# Nanobody substitutions against an SRPBCC family protein

The target is an SRPBCC family protein from Streptomycetaceae.

Target sequence: MTSSRHTLTRSVVLPAAPADVWSAIGDFHGLGDWHPYVPPSTTDAEDDGIRVFTVEGKVVAREKLLAPVLGVEDHAAYTYTVLDPMLPIADYVATLAVRPHAEGSEVVWSARYESTEEAAAQVEAVFGDGTYGTGLAALQAKFG

Starting nanobody, numbered sequentially: EVQLVESGGGLVQAGGSLRLSCVASGIINFGTALAWYRQPPGNERDWVATIWLVMTFYADSVKGRFTVSRDNAKNTLYLQMNSLEPEDTATYYCWDSKREIWGQGTLVTVSS

A model of the two together, with the target as the first chain:
Amino acid sequence: MTSSRHTLTRSVVLPAAPADVWSAIGDFHGLGDWHPYVPPSTTDAEDDGIRVFTVEGKVVAREKLLAPVLGVEDHAAYTYTVLDPMLPIADYVATLAVRPHAEGSEVVWSARYESTEEAAAQVEAVFGDGTYGTGLAALQAKFG
Amino acid sequence: EVQLVESGGGLVQAGGSLRLSCVASGIINFGTALAWYRQPPGNERDWVATIWLVMTFYADSVKGRFTVSRDNAKNTLYLQMNSLEPEDTATYYCWDSKREIWGQGTLVTVSS
């Protein structure tokens, strides 16, 4: 039952300027506008830094914006955490970022979290491939 | 009190199939991720498959051979295991993410 620190990263290079990419993905409350498997979210009534995902009238995920990292020289990012996580993780902090690349932009979607070793494989599949990987593939189709 | 009870394990020859069930004694929340893990004899517990909402996820070692599903009306999680190999021999556990609880496990033995 020993938990340890893990990291998760997925990335893609897009043939578009960082500002154009960030215009598409930089709205914390707009994840469902571009991610093919994420439903539209709503904003929490008492905390406008929380995005709430609902399926069939039931809340299935809540995520809290921790700190928007304002863009500097075409770098932009935001960080967030997962409230009441649906996987066996703790202290999950994720970052969605865009930065310049020689061929356009690089989007990096990453996270750090605590879990057991056996649960980390589940997190890589569900969040890494299922959420980050599919979202980045959709951006590649959109901009590429 | 919610309990998870696995069943369906047993002895099967390589190439065979088994279907495992995991029944919860209480209502499983729609948004709960449910998973199968397995512990081979003398080894650490490994993740096998997860179902969350309508999405399914599998460890590389079982992709294409195993299928996870759920029946919310029966509070039951299933694992259909096809093309079984001796390395699939393990005690299989179900797991409920919301309650952070495990079942007792069901032993699957795959003979050559």

Every structure and effect described here comes from computer prediction, not measurement.

## CDR2 and the target helix

How does Phe57→Ile, in the binder's CDR2, compare with the starting design?

Prediction: The mutant underperforms badly in silico. Phe57 rests against the target's helical Ala125 and Val126, whereas the Ile mutant has no reliable pose. A shorter, branched side chain may cover this patch poorly.

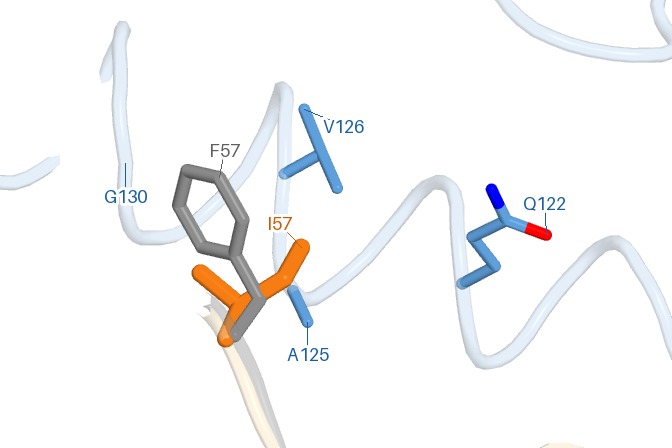
Phe57→Ile overlaid on the earlier pose near target Ala125 and Val126, with the old side chain gray, the new orange and target residues blue. These views use one predicted model apiece and draw its polar contacts as dashes; some don't hold up in repeat predictions, and the text doesn't count them.

What does Phe57→Thr do?

Prediction: Computed binding goes down sharply, again without a dependable pose. Small, polar Thr probably cannot replace the ring's hydrophobic surface.

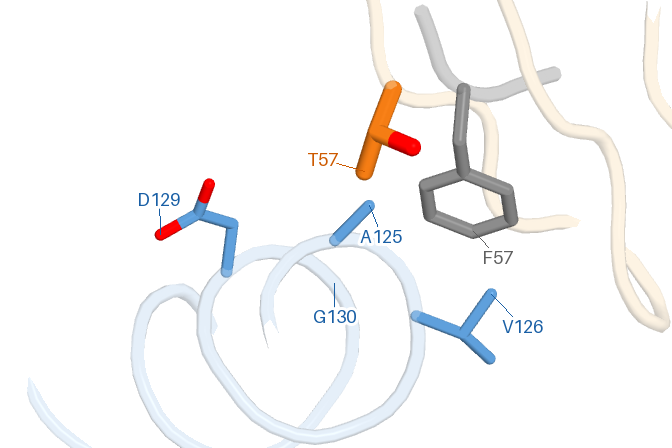
Phe57→Thr near target Ala125, Val126, Asp129 and Gly130.

And Phe57→Tyr?

Prediction: It scores about level with the starting design. Tyr keeps both helix contacts, suggesting that the ring matters and the hydroxyl adds little.

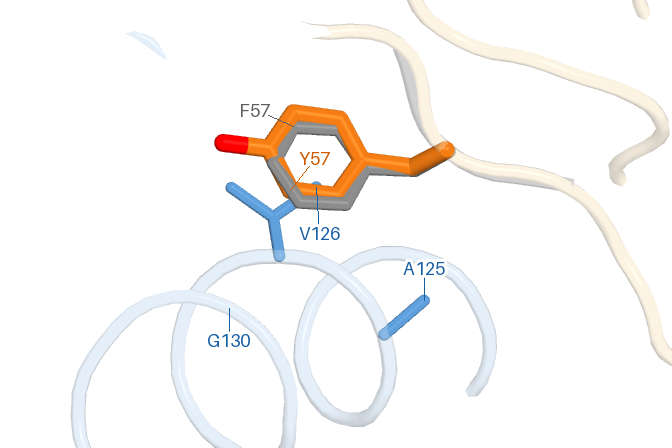
Phe57→Tyr near target Ala125, Val126 and Gly130.

What follows from Thr50→Ser, also in CDR2?

Prediction: Predicted affinity decreases greatly. Thr50 hydrogen-bonds to target Gln122 and touches both it and Val126; with Ser, no convincing pose emerges. The missing methyl group may matter in this background, and the starting design remains the incumbent.

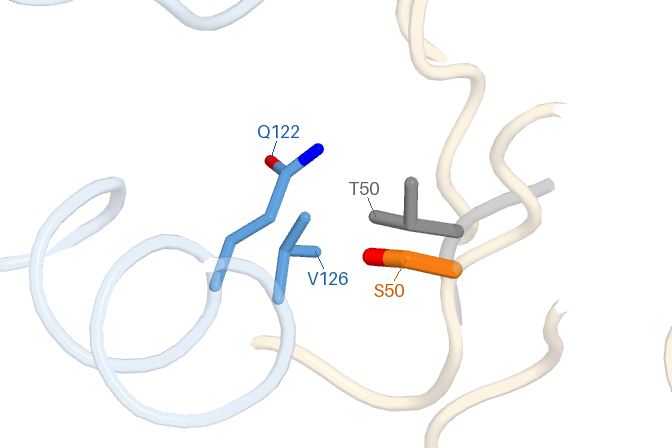
Thr50→Ser near target Gln122 and Val126.

## The CDRs and the target loops

How does Thr32→Ser, in CDR1, fare?

Prediction: It outperforms the incumbent in silico by a wide margin and replaces it. Neither residue touches the target consistently, although binder Trp47 gains a hydrogen bond to target Gln122. The effect is presumably indirect, perhaps through the loop's shape.

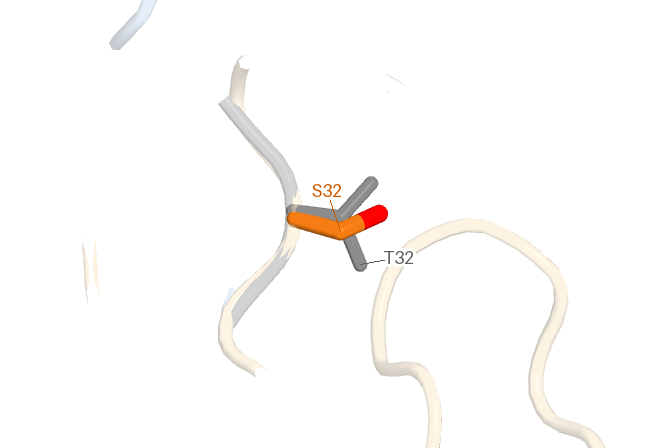
Thr32→Ser, with no target residue near enough to draw.

What about Met55→Arg + Lys98→Arg + Arg99→Ser, spanning CDR2 and CDR3?

Prediction: Computed binding goes up, and all three substitutions carry forward. Where Met55 has no lasting contact, Arg lies against target Tyr37 and Gly130 and hydrogen-bonds to the Gly130 backbone. Arg98 keeps lysine's bond to the target's Asp84 backbone and adds packing with Met86. Position 99 stays out of contact, while binder Arg45 now meets target Glu118. Arginine's reach and hydrogen-bond donors plausibly help, but no single substitution can be credited.

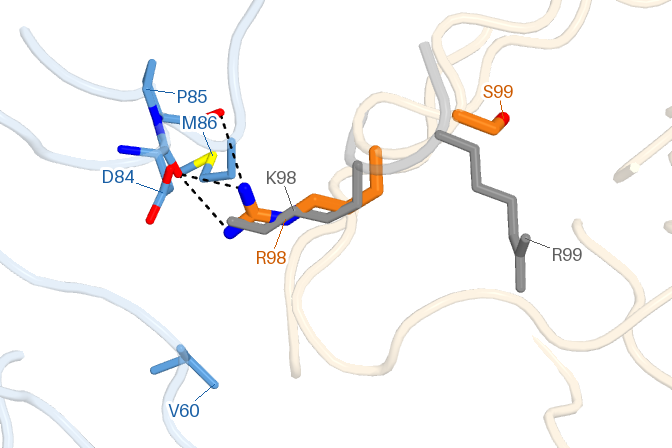
Lys98→Arg + Arg99→Ser near target Val60, Asp84, Pro85 and Met86.

What happens with Thr50→Ser + Trp95→Met, in CDR2 and CDR3?

Prediction: Predicted affinity increases, making this the incumbent. Ser50 retains the hydrogen bond to target Gln122 and packs there instead of on Val126. Met95 keeps tryptophan's contact with target Pro88 but not Leu87.

Binder Ser97 now touches Leu87 and trades its bond to the target's Met86 backbone for one to Gln122. Binder Ala33 pairs backbone to backbone with Met86, and binder Phe30 leaves target Glu56. The smaller side chains may let the surfaces settle differently. Given its earlier result, Ser50 seems to depend on its background.

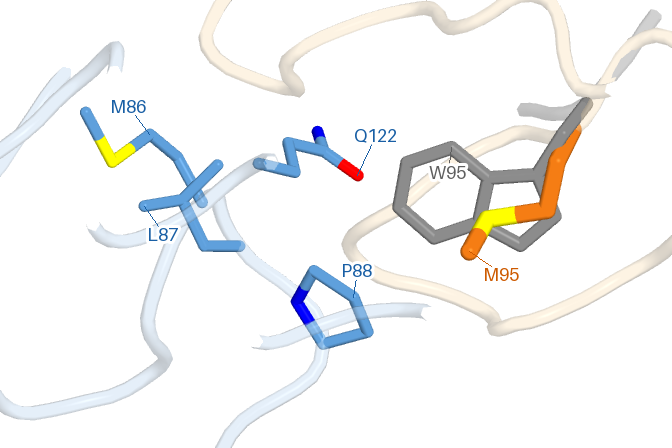
Trp95→Met near target Met86, Leu87, Pro88 and Gln122.

## CDR1 and the target strands

How does Phe30→Met + Trp52→Ile + Arg98→Ala, one substitution per CDR, compare?

Prediction: The mutant scores below the incumbent. Phe30 covers the target's strand residues Val55, Lys58 and Val60, while Met reaches only Glu56. Position 52 shifts from target Met86 to Val126. Ala98 still touches Met86 and bonds to its backbone, but lacks arginine's bonds to the target's Val60 and Asp84 backbones. The binder's Ala33 backbone pairing and its Trp102 contact with target Glu118 also disappear. Any of these losses could contribute.

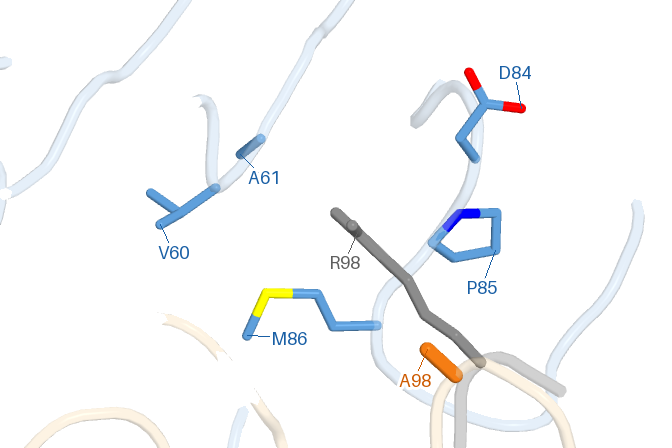
Arg98→Ala near target Val60, Asp84, Pro85 and Met86.

What is the effect of Phe30→Gln + Phe57→Met?

Prediction: Computed binding goes down steeply. Polar Gln30 only grazes target Val60. Met57 keeps the target's Ala125 and Val126 and adds Gly130, against which binder Arg55 no longer packs. The uncovered strand patch is a likely cause, though the loss of either ring could matter.

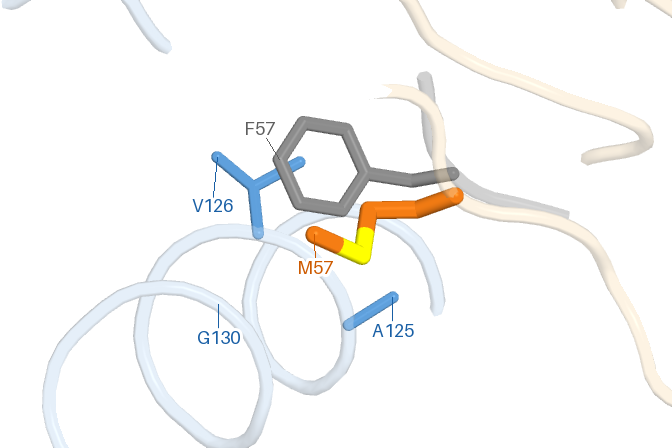
Phe57→Met near target Ala125, Val126 and Gly130.

Where does Phe30→Asn + Arg55→Lys + Ser97→Tyr land?

Prediction: It scores far below the incumbent, and the nanobody docks differently. Asn30 moves from the target's strands to Val126. Lys55 leaves target Tyr37 and Gly130 for Val60 and Met86, bonding to the Val60 backbone. Tyr97 leaves target Leu87 and Gln122 to touch Val55 and hydrogen-bond to Glu56. These contacts reflect the new pose and say little about each substitution.

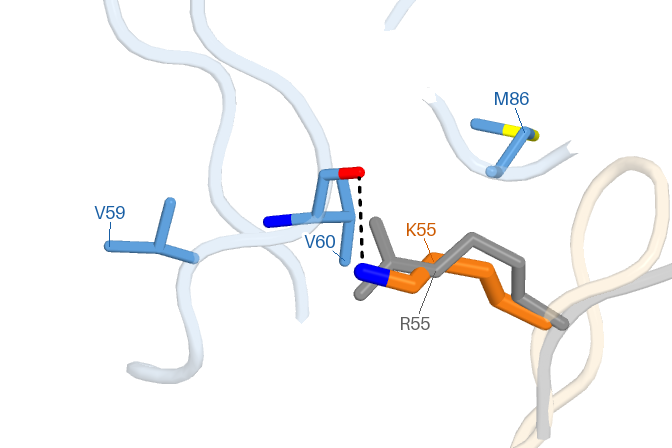
Arg55→Lys near target Val59, Val60 and Met86, with the old binder overlaid on the new pose.

How does Phe30→Tyr + Ser32→Gly + Arg98→Leu perform?

Prediction: It underperforms heavily in silico. Despite its ring, Tyr30 holds no stable contact with the target's strands. Gly32, like Ser, only brushes target Met86. Leu98 skims the target's Asp84, Pro85 and Met86, and its side chain cannot donate arginine's hydrogen bonds. Lost anchoring at both 30 and 98 may explain the drop.

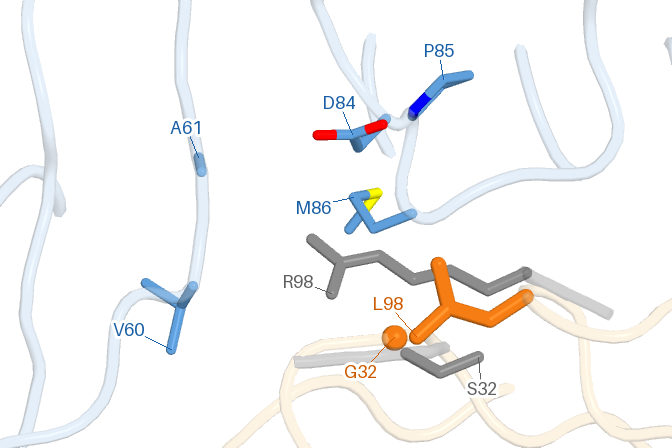
Arg98→Leu + Ser32→Gly near target Val60, Asp84, Pro85 and Met86.

## CDR3 and CDR2 between loop and helix

What does Ser97→Asp do in CDR3?

Prediction: Predicted affinity decreases sharply. Asp keeps serine's contact with target Leu87 and bond to Gln122, and adds Pro88. However, target Glu118 loses its packing with binder Arg45 and Trp102, along with its salt bridge to Arg45. A negative charge beside a nonpolar loop may be costly to bury.

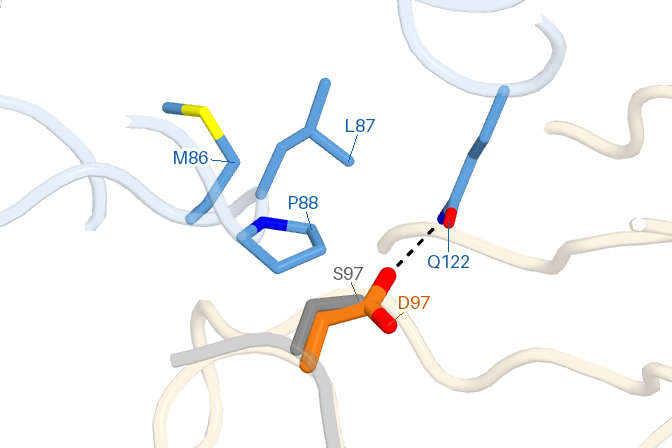
Ser97→Asp near target Met86, Leu87, Pro88 and Gln122.

How does Phe57→Ile fare in the current incumbent?

Prediction: The mutant scores far below it. The pose changes, placing Ile57 on the target's Val55, Lys58 and Val60 instead of Ala125 and Val126. This supports the idea that the ring helps orient the nanobody.

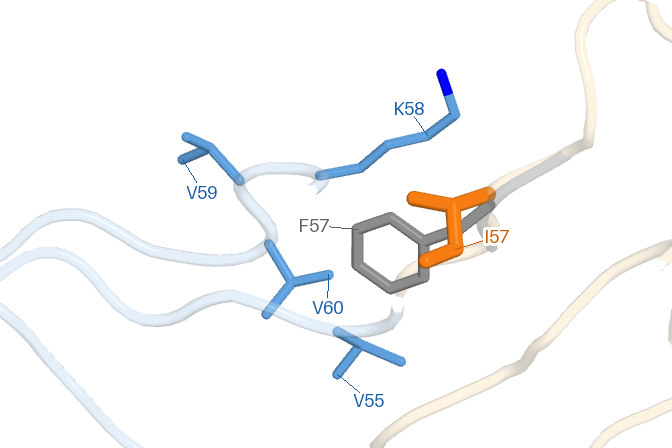
Phe57→Ile near target Val55, Lys58 and Val60, with the old binder overlaid on the new pose.

What comes of Ser32→Glu + Arg55→Thr + Ser97→Gly?

Prediction: Computed binding goes down a long way. Glu32 loses serine's light touch on target Met86, and short Thr55 forfeits target Tyr37 and Gly130. Gly97 cannot hydrogen-bond to target Gln122 through a side chain, and only skims Met86, Leu87 and Pro88. Binder Phe30 also loses target Lys58, and the Ala33 backbone pairing breaks.

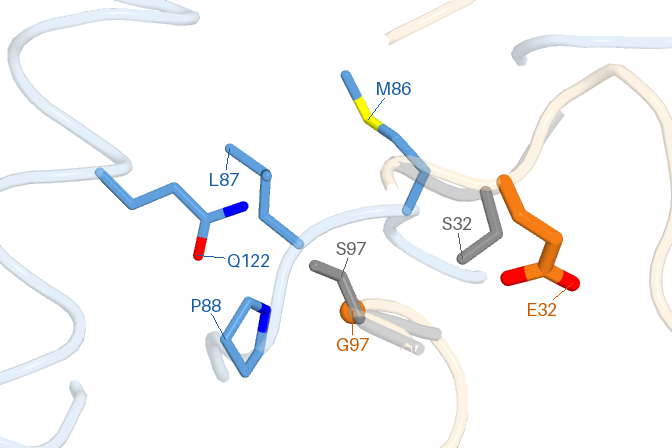
Ser97→Gly + Ser32→Glu near target Met86, Leu87, Pro88 and Gln122.

And Ser97→Gly + Arg98→Lys?

Prediction: Predicted affinity is essentially unchanged, so the incumbent stays. Gly97 again gives up the bond to target Gln122. Lys98 loses the bond to target Val60, but keeps the Asp84 backbone bond and Met86 packing and adds a salt bridge with Asp84. Binder Ala33 gains target Leu87. Unless Lys98 is compensating, Gly97 is tolerated, which points to Glu32 or Thr55 in the previous mutant's decline.

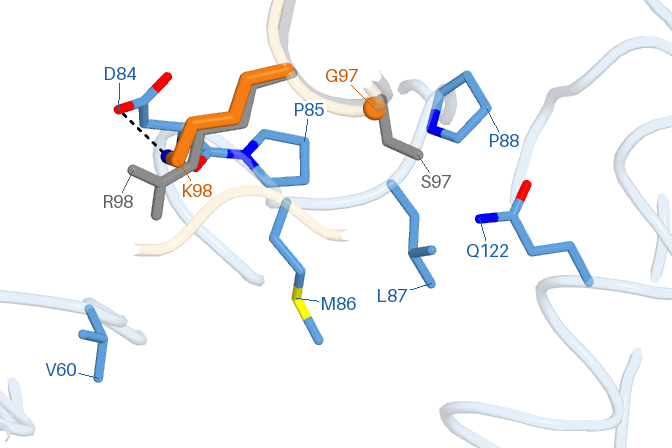
Ser97→Gly + Arg98→Lys near target Val60, Asp84, Met86, Leu87 and Gln122.

## The whole interface

The best design carries Thr32→Ser + Thr50→Ser + Met55→Arg + Trp95→Met + Lys98→Arg + Arg99→Ser. It far outperforms the start in silico, with a confidently modelled interface.

Final nanobody: EVQLVESGGGLVQAGGSLRLSCVASGIINFGSALAWYRQPPGNERDWVASIWLVRTFYADSVKGRFTVSRDNAKNTLYLQMNSLEPEDTATYYCMDSRSEIWGQGTLVTVSS

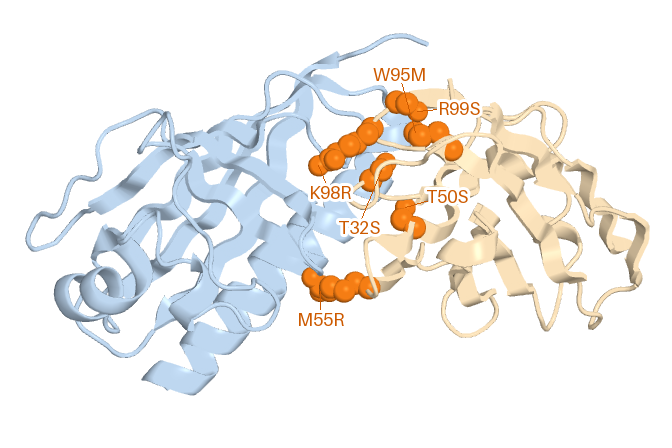
The final complex, with the target pale blue, the binder pale orange and substituted side chains as orange spheres.

The predictions favor an aromatic ring, Phe or Tyr, at binder position 57 over target Ala125 and Val126. They also favor Phe30 on the target's Val55, Lys58 and Val60, although it is only ever replaced alongside other substitutions. Long, positive side chains appear to suit the target's exposed backbone: Arg55 at Gly130, and Arg or Lys at 98 by Asp84.

The target's loop from Met86 to Pro88 takes packing from binder Ala33, Trp52 and Met95. Target Gln122 hydrogen-bonds with binder Tyr37, Ser50 and Ser97, and target Glu118 pairs with binder Arg45. Small, uncharged residues are favored at binder positions 32 (Ser) and 97 (Ser or Gly).

The predictions argue against Ile or Thr at 57, Asp at 97, and Ser50 alone in the starting background. More tentatively, they discourage replacing Phe30 or removing the positive side chains at 55 and 98.